Designing a minibinder against CcmA

A methionine sits on a loop just past the end of a strand in CcmA, a cell shape-determining protein from Gammaproteobacteria. Its flexible, nonpolar side chain is the landmark of the site where a 66-residue minibinder docks. All structures and outcomes here are predictions from a structural model, plausible but not verified by measurement.

Target sequence: MKNKFSENVTTLISKSTEINGDLHFSGTLEVEGKIRGNIYADPEVAAEVRIRESGLVQGEIKAPSVIVNGLVEGDIYSSEHIELAAKARVVGNVYYHLIEMVMGSEVNGSLCHRTPAELKPKQLDIQQEVQQDMQQTTVSSEIEAVVVEASKISN

Starting binder sequence: PSTFKFSKEKQEKIWKKMEKLKEKYGSNFRIVLGGTPEDPEYPKPSKDGKKRFRYNPEDDSLEEIN

The predicted pose of the binder on its target:
């Protein structure tokens, strides 16, 4: 019976491996090689991406847990936990609920704190549909004053 | 949900504070952002004994978390 599809399987992209294209995975993905494309964890199961020191990712990463100790050129979206180890280099924005940073890590971009609910795949891709009321409410405390003035001018 | 820019100036300020921690603890510490004690994703104790310091972006302070 295979109701647990992941069974905590580990996928290793070895140092000599280069992939061009998007990866969809479950369980643990360890990257020692190069991925030119995006990495998407199966949202139905627990998953973790580990970018080792020799690893390179050129694209975005969407996974509940992400550990970086190599180079990521793209944005990272993590609903549970991110660790940036000492050799981590991120060029892009990091959307996180909980992030740990080790001395030596570098981020060239913004750190964007989000709740786990906001980091769900639907929240990131279709939140204009559901989260517009919530986003309007959040914006209205400060941006509403600016936007309302602009709207009044146009009215 | 808030977004704050993690500018090079902020990173340098944090690293300066972390230099003092490095003198005291060596490389056995981490900076933590996000999470709260009430969240199920609150930082778990390090298995290798590393200390954790919560960074507050509002005042750039570091607070030790055991």
């Amino acid at each position: 019976m295979k109701n647990k599809f992941s069974e905590n399987v580990t996928t290793l992209i070895s140092k000599s491996t280069e992939i061009n294209g998007d990866l969809h995975f479950s369980g643990t993905l360890e990257v020692e090689g190069k991925i030119r494309g995006n990495i998407y964890a199966d949202p139905e199961v627990a998953a973790e991406v580990r970018i080792r020191e020799s690893g390179l990712v050129q694209g975005e990463i969407k996974a509940p847990s992400v550990i970086v100790n190599g180079l990521v050129e793209g944005d990272i979206y993590s609903s549970e936990h991110i660790e940036l180890a000492a050799k981590a280099r991120v060029v892009g924005n990091v959307y996180y609920h909980l992030i740990e940073m080790v001395m030596g890590s570098e981020v060239n971009g913004s750190l964007c704190h989000r709740t786990p609910a906001e980091l769900k795949p639907k929240q990131l891709d279709i939140q204009q549909e559901v989260q517009q009321d919530m986003q309007q409410t959040t914006v209205s405390s400060e941006i509403e004053a600016v936007v309302v003035e602009a709207s009044k001018i146009s009215n | 949900p808030s977004t704050f820019k993690f500018s090079k100036e902020k990173q340098e300020k944090i690293w300066k504070k972390m230099e003092k921690l490095k003198e005291k603890y060596g490389s056995n510490f981490r900076i933590v952002l996000g999470g709260t004690p009430e969240d199920p994703e609150y930082p778990k104790p390090s298995k290798d004994g590393k200390k954790r310091f919560r960074y507050n972006p509002e005042d750039d302070s570091l607070e030790e978390i055991n």

That methionine is target Met103, and the binder's first helix and Phe29 gather around it. Binder Ile31 and Leu33 pair their backbones with target Met101 and Ile99, while the binder's N-terminal loop runs along target Leu111 to His113. Each trial changes the parent sequence, meaning the best binder so far.

In trial 1, Thr3→Asn/Lys5→Thr is predicted to make the binder more potent than the starting design. Thr3 lay against target Cys112 and hydrogen-bonded to Arg114; Asn3 rests on Arg114 and bonds to Glu118. Thr5 takes over the Cys112 contact, whereas Lys5 only grazed target Ser110. Threonine favors an extended backbone, which may suit this stretch. Both substitutions are carried forward.

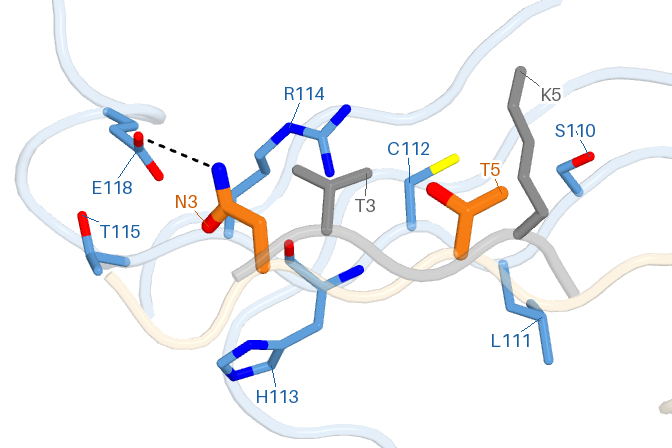
Thr3→Asn/Lys5→Thr near target Cys112, Arg114 and Glu118, with the old binder laid onto the new pose, old side chains gray, new ones orange and target residues blue. Dashes in these pictures mark polar contacts in a single prediction; only those that persist from model to model count as bonds in the text.

In trial 2, Phe6→Tyr/Gln11→Tyr makes the modelled binder stick less tightly. Tyr6 still touches target Leu111 but loses the backbone hydrogen bond to it. Gln11 bonded to the backbone of target Gly109 and leaned on Leu111, while Tyr11 finds no lasting partner. A rigid ring may be a poor replacement for that slender amide.

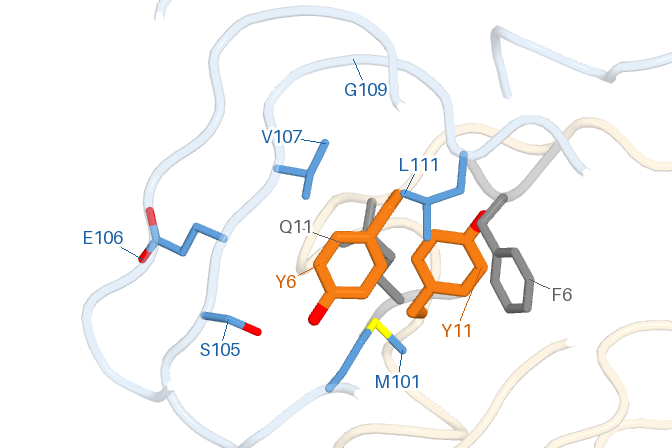
Phe6→Tyr/Gln11→Tyr near target Gly109 and Leu111, with the old binder laid onto the new pose.

The predicted outcome of trial 3, Ile31→Asp/Arg52→His, is a large loss against the parent sequence. The pose shifts, and the backbone partner of position 31 changes from target Met101 to Met103. Histidine, shorter than arginine and mostly uncharged, does not keep the salt bridge to target Glu100. Either change could be responsible.

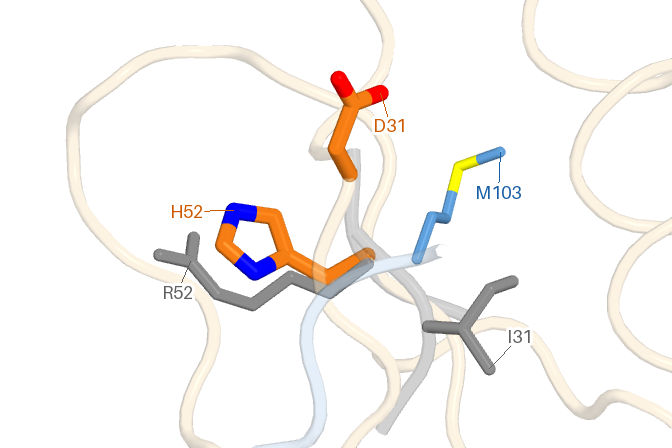
Ile31→Asp/Arg52→His and target Met103, with the old binder laid onto the new pose.

Trial 4, Phe6→Ile/Gly35→Leu, is expected to render the binder less potent. Ile6 keeps the backbone bond to target Leu111 but no longer packs against it. Leu35 touches target Leu98 in place of glycine's backbone bond to His97, and binder Asp39 also lets go of His97. The loop may need glycine's freedom to turn.

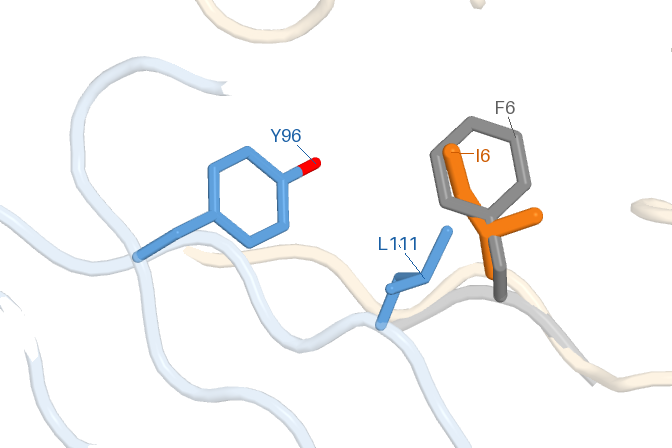
Phe6→Ile beside target Tyr96 and Leu111.

In trial 5, Lys8→Arg/Leu33→Phe loosens the predicted grip. Lys8 only brushed target Asn108, and Arg8 holds nothing steadily. Phe33 reproduces leucine's contacts with target Tyr96, Ile99 and Met101, so the contacts do not explain the loss.

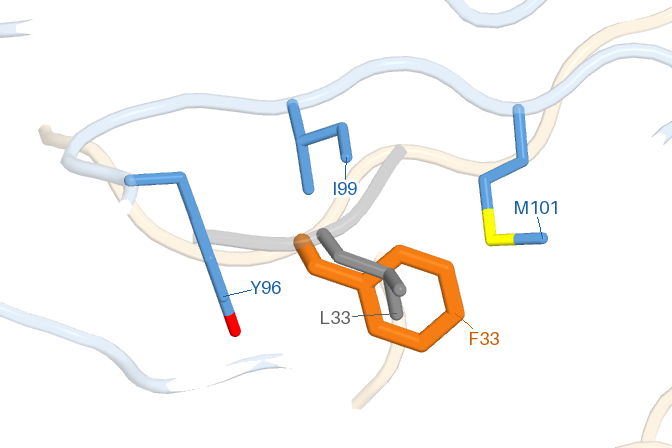
Leu33→Phe among target Tyr96, Ile99 and Met101, with the old binder laid onto the new pose.

For trial 6, Ser2→Leu/Phe4→His, the computed outcome is a wash. Leu2 gives up serine's hydrogen bond to target His113, while His4 preserves the backbone pairing with that residue. Binder Asn3 also loses its bond to target Glu118, suggesting some tolerance at the tip of the chain. The parent sequence stays.

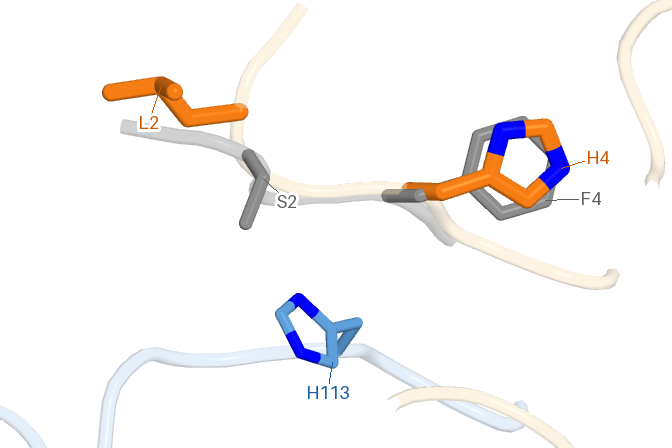
Ser2→Leu/Phe4→His beside target His113.

Trial 7, Thr5→Ile/Arg52→Gln, is predicted to leave the binder far less potent. It has no reliable pose, so only the old contacts offer clues: Thr5 lay on target Cys112, and Arg52 paired with target Glu100. Neutral glutamine cannot form a salt bridge, which echoes trial 3, although Ile5 may also contribute.

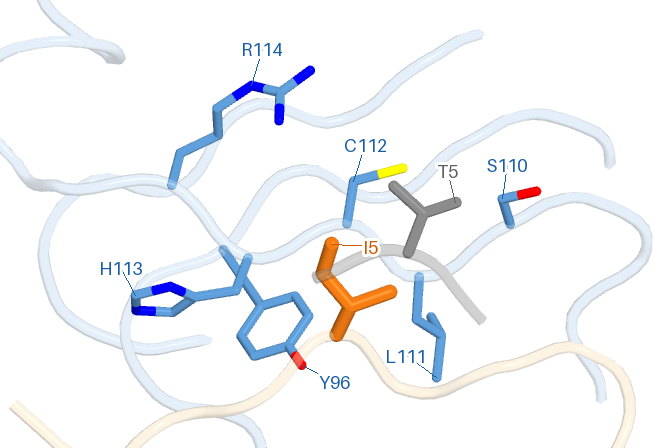
Thr5→Ile near target Ser110, Cys112 and Arg114.

In trial 8, Lys22→Phe/Ile31→Glu makes the modelled binder stick much less tightly. Lys22 rested on target Met103 and Ile31 paired with Met101, but the variant cannot be placed with confidence. As with aspartate earlier, an acid at position 31 may be unwelcome near these nonpolar methionines.

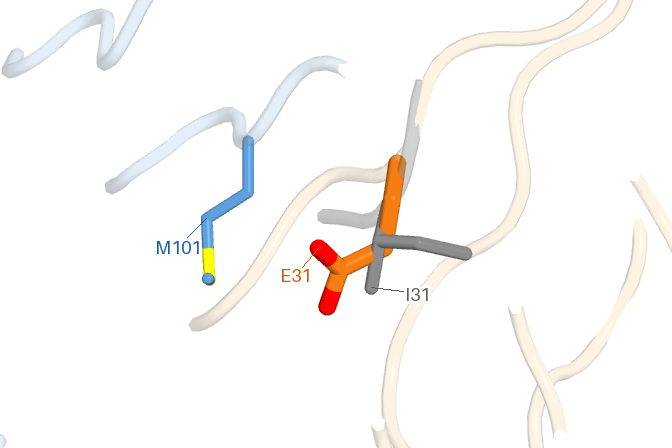
Ile31→Glu beside target Met101, with the variant laid onto the earlier design's pose.

The computed result of trial 9, Phe6→Tyr/Leu33→Pro, is a large loss. No dependable pose emerges. Proline lacks a backbone amide hydrogen and fits strands poorly, so it probably disrupts the pairing Leu33 made with target Ile99. Tyr6, replacing a contact with target Leu111, has already appeared in a weaker-ranked variant and may add to the damage.

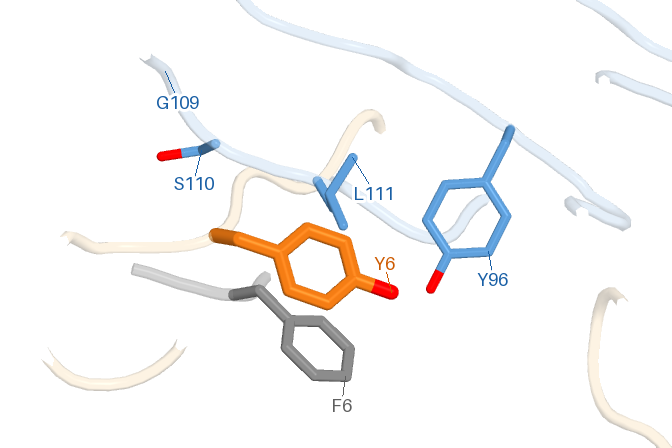
Phe6→Tyr near target Tyr96 and Leu111, with the variant laid onto the earlier design's pose.

Trial 10, Lys8→Trp/Val32→Gly, is expected to render the binder far less potent. Its placement becomes uncertain, although Lys8 merely skimmed target Asn108 and Val32 hardly met Leu98, Ile99 and Glu100. A residue can matter without much contact: valine favors strands, and flexible glycine may unsettle this one.

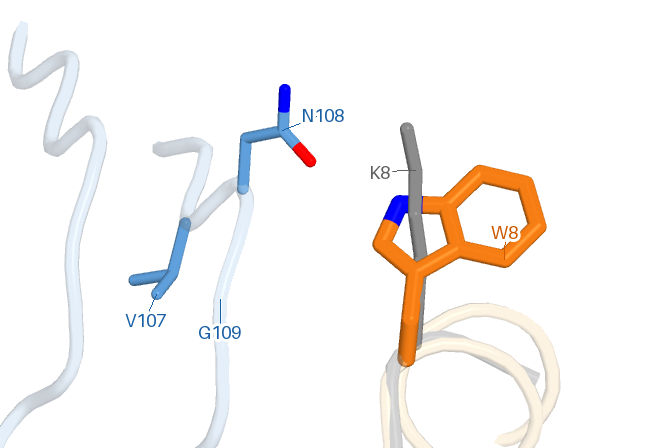
Lys8→Trp near target Val107, Asn108 and Gly109, with the variant laid onto the earlier design's pose.

In trial 11, Asn3→Leu/Gln11→Asn weakens the predicted hold. Leu3 loses asparagine's contacts with target Arg114 and Glu118 and only grazes His113. Asn11 still bonds to the backbone of target Gly109 but, being a carbon shorter, no longer rests on Leu111. Polarity at position 3 and reach at position 11 may both count.

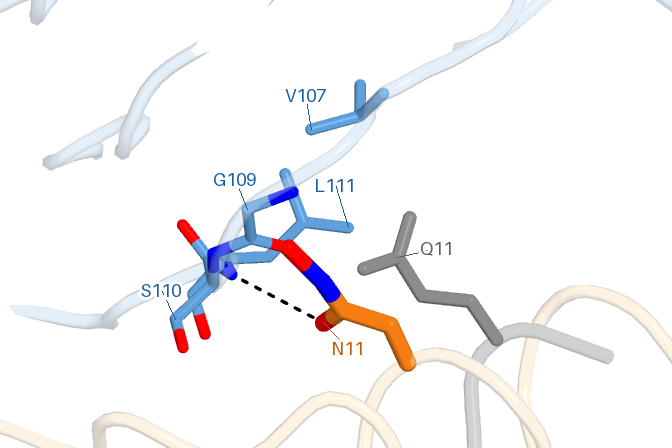
Gln11→Asn beside target Gly109 and Leu111.

For trial 12, Leu33→Val/Glu41→Ile, modelled binding is about level with the parent sequence. The smaller Val33 keeps target Tyr96 and Ile99 but loses Met101. Ile41 removes a negative charge near target Glu80 and lies on His97 instead of His81, while binder Asp39 loses its hold on His97. Gains and losses may cancel, and neither substitution is kept.

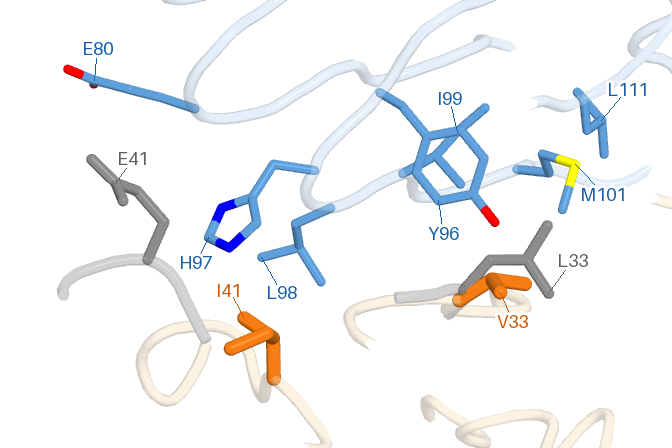
Leu33→Val/Glu41→Ile with target Glu80, Tyr96, His97, Ile99 and Met101.

Trial 13, Trp15→Leu/Met18→Val, is predicted to make the binder much less potent. Trp15 lay on target Ser105, and Met18 on Val102 and Met103. In a shifted pose, their smaller replacements meet target Val146, Glu149 and Ala150, and binder Phe4 and Phe6 lose their backbone pairing. The helix probably needs bulk on this face to seat itself.

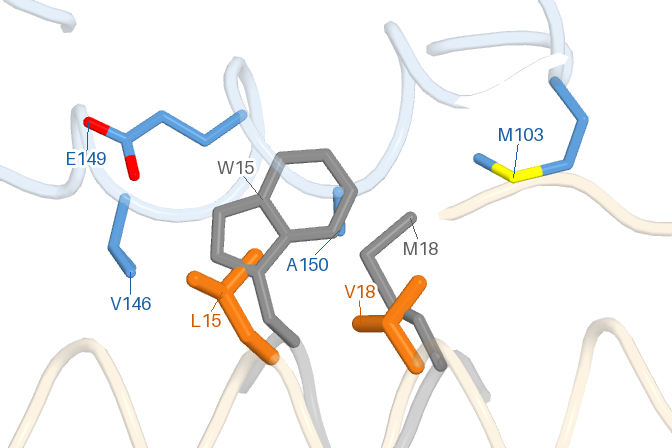
Trp15→Leu/Met18→Val and target Met103, Val146, Glu149 and Ala150, with the old binder laid onto the new pose.

In trial 14, Phe4→Tyr/Trp15→Tyr makes the modelled binder stick more tightly. Tyr4 retains the backbone bond to target His113 and now packs against it too. Tyr15 trades tryptophan's contact with target Ser105 for light touches around Met101 and Ser105 to Val107. Binder Lys8 settles onto target Asn108 and Gly109, and binder Met18 onto Met101, so a smaller aromatic ring may let the helix fit more closely. Both substitutions join the parent sequence.

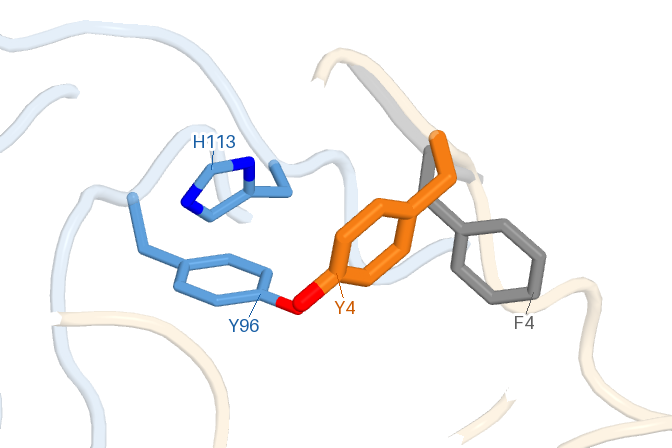
Phe4→Tyr beside target Tyr96 and His113.

The predicted outcome of trial 15, Leu33→Asn/Glu41→Gln, is a wash. Asn33 loses target Met101 but keeps the Ile99 pairing and adds a hydrogen bond to Tyr96. Gln41 removes the like charge near target Glu80 and bonds to target Ser65 and His81. Binder Lys8 loses its recent contacts, perhaps offsetting these additions, and the parent sequence is unchanged.

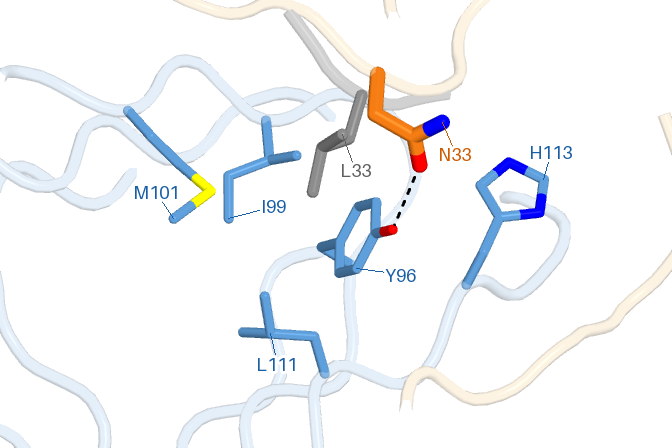
Leu33→Asn among target Tyr96, Ile99 and Met101.

Trial 16, Tyr4→Lys/Val32→Ile, is expected to leave the binder less potent. Lys4 keeps the backbone bond to target His113 without tyrosine's packing, while Ile32 gains contact with target Glu100. The missing ring is a plausible cause, since histidine at position 4 was tolerated, but the substitutions are not tested separately.

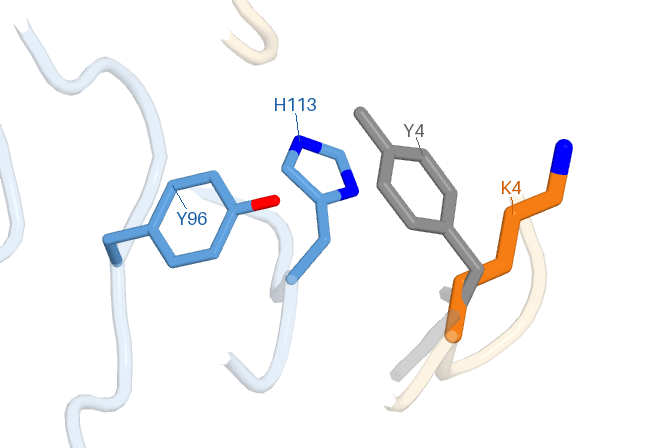
Tyr4→Lys beside target Tyr96 and His113.

In trial 17, Phe6→Met/Lys44→Arg tightens the predicted grip. Met6 keeps both the backbone bond and the packing with target Leu111, and neither residue at position 44 steadily touches the target. Binder Asn3 gains a bond to the backbone of target Thr115 and binder Thr5 regains Cys112, though binder Arg30 loses target Glu83 and Glu100. Flexible methionine may help the N-terminal loop settle, but the contacts give no firm explanation. Both substitutions are kept.

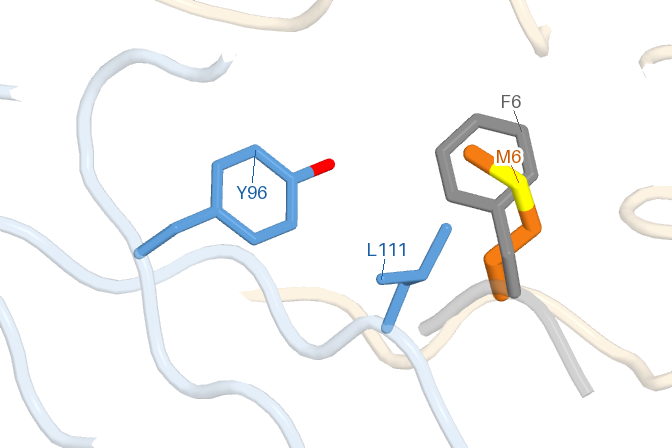
Phe6→Met beside target Tyr96 and Leu111.

For trial 18, Val32→Asn/Leu33→Ile, the computed outcome is a large loss. No trustworthy pose remains to show whether position 33 still meets target Tyr96 and Ile99. Since that position tolerated valine and asparagine, suspicion falls on Asn32, which, like glycine, favors strands less than valine does.

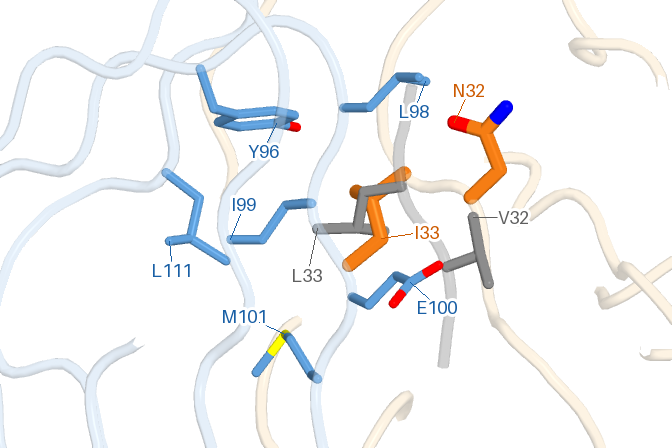
Val32→Asn/Leu33→Ile near target Tyr96, Leu98, Ile99 and Glu100.

The best design overall comes from trial 17 and carries Thr3→Asn/Phe4→Tyr/Lys5→Thr/Phe6→Met/Trp15→Tyr/Lys44→Arg. It is predicted to bind far better than the starting design, with a confidently modelled interface.

Final binder sequence: PSNYTMSKEKQEKIYKKMEKLKEKYGSNFRIVLGGTPEDPEYPRPSKDGKKRFRYNPEDDSLEEIN

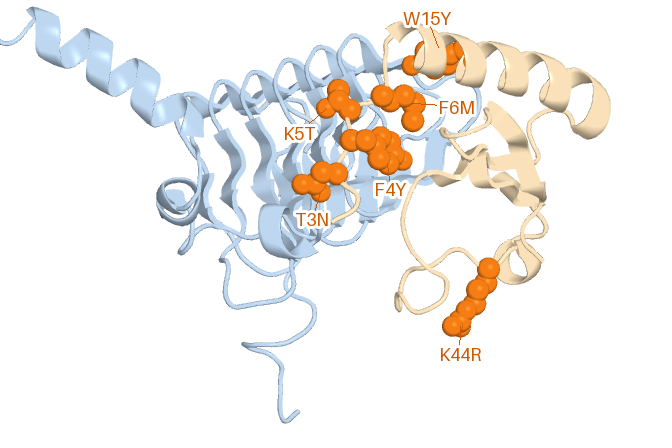
The whole final complex, with the target pale blue, the binder pale orange and side chains that differ from the start as orange spheres.

The predictions favor a binder that pairs its backbone with two stretches of CcmA: positions 4 and 6 with target His113 and Leu111, and positions 31, 33 and 35 with target Met101, Ile99 and His97. Because substitutions came in pairs, individual side-chain preferences remain inferences. The N-terminal loop does best with a polar amide at 3, an aromatic ring at 4, threonine at 5 and flexible, nonpolar methionine at 6. The helix favors glutamine's reach at 11, an aromatic residue at 15 and methionine at 18 against target Met103. Beyond it, the predictions favor nonpolar Ile31, strand-forming Val32, glycine at 35 and Arg52 opposite target Glu100.

Binder positions 2 and 41 appear more forgiving, as does 33 toward modestly smaller side chains. The changes to avoid, on these predictions, are acids at 31, glycine or asparagine at 32, proline at 33, tyrosine or isoleucine at 6, smaller aliphatic residues at 15 and 18 together, and loss of the positive charge at 52.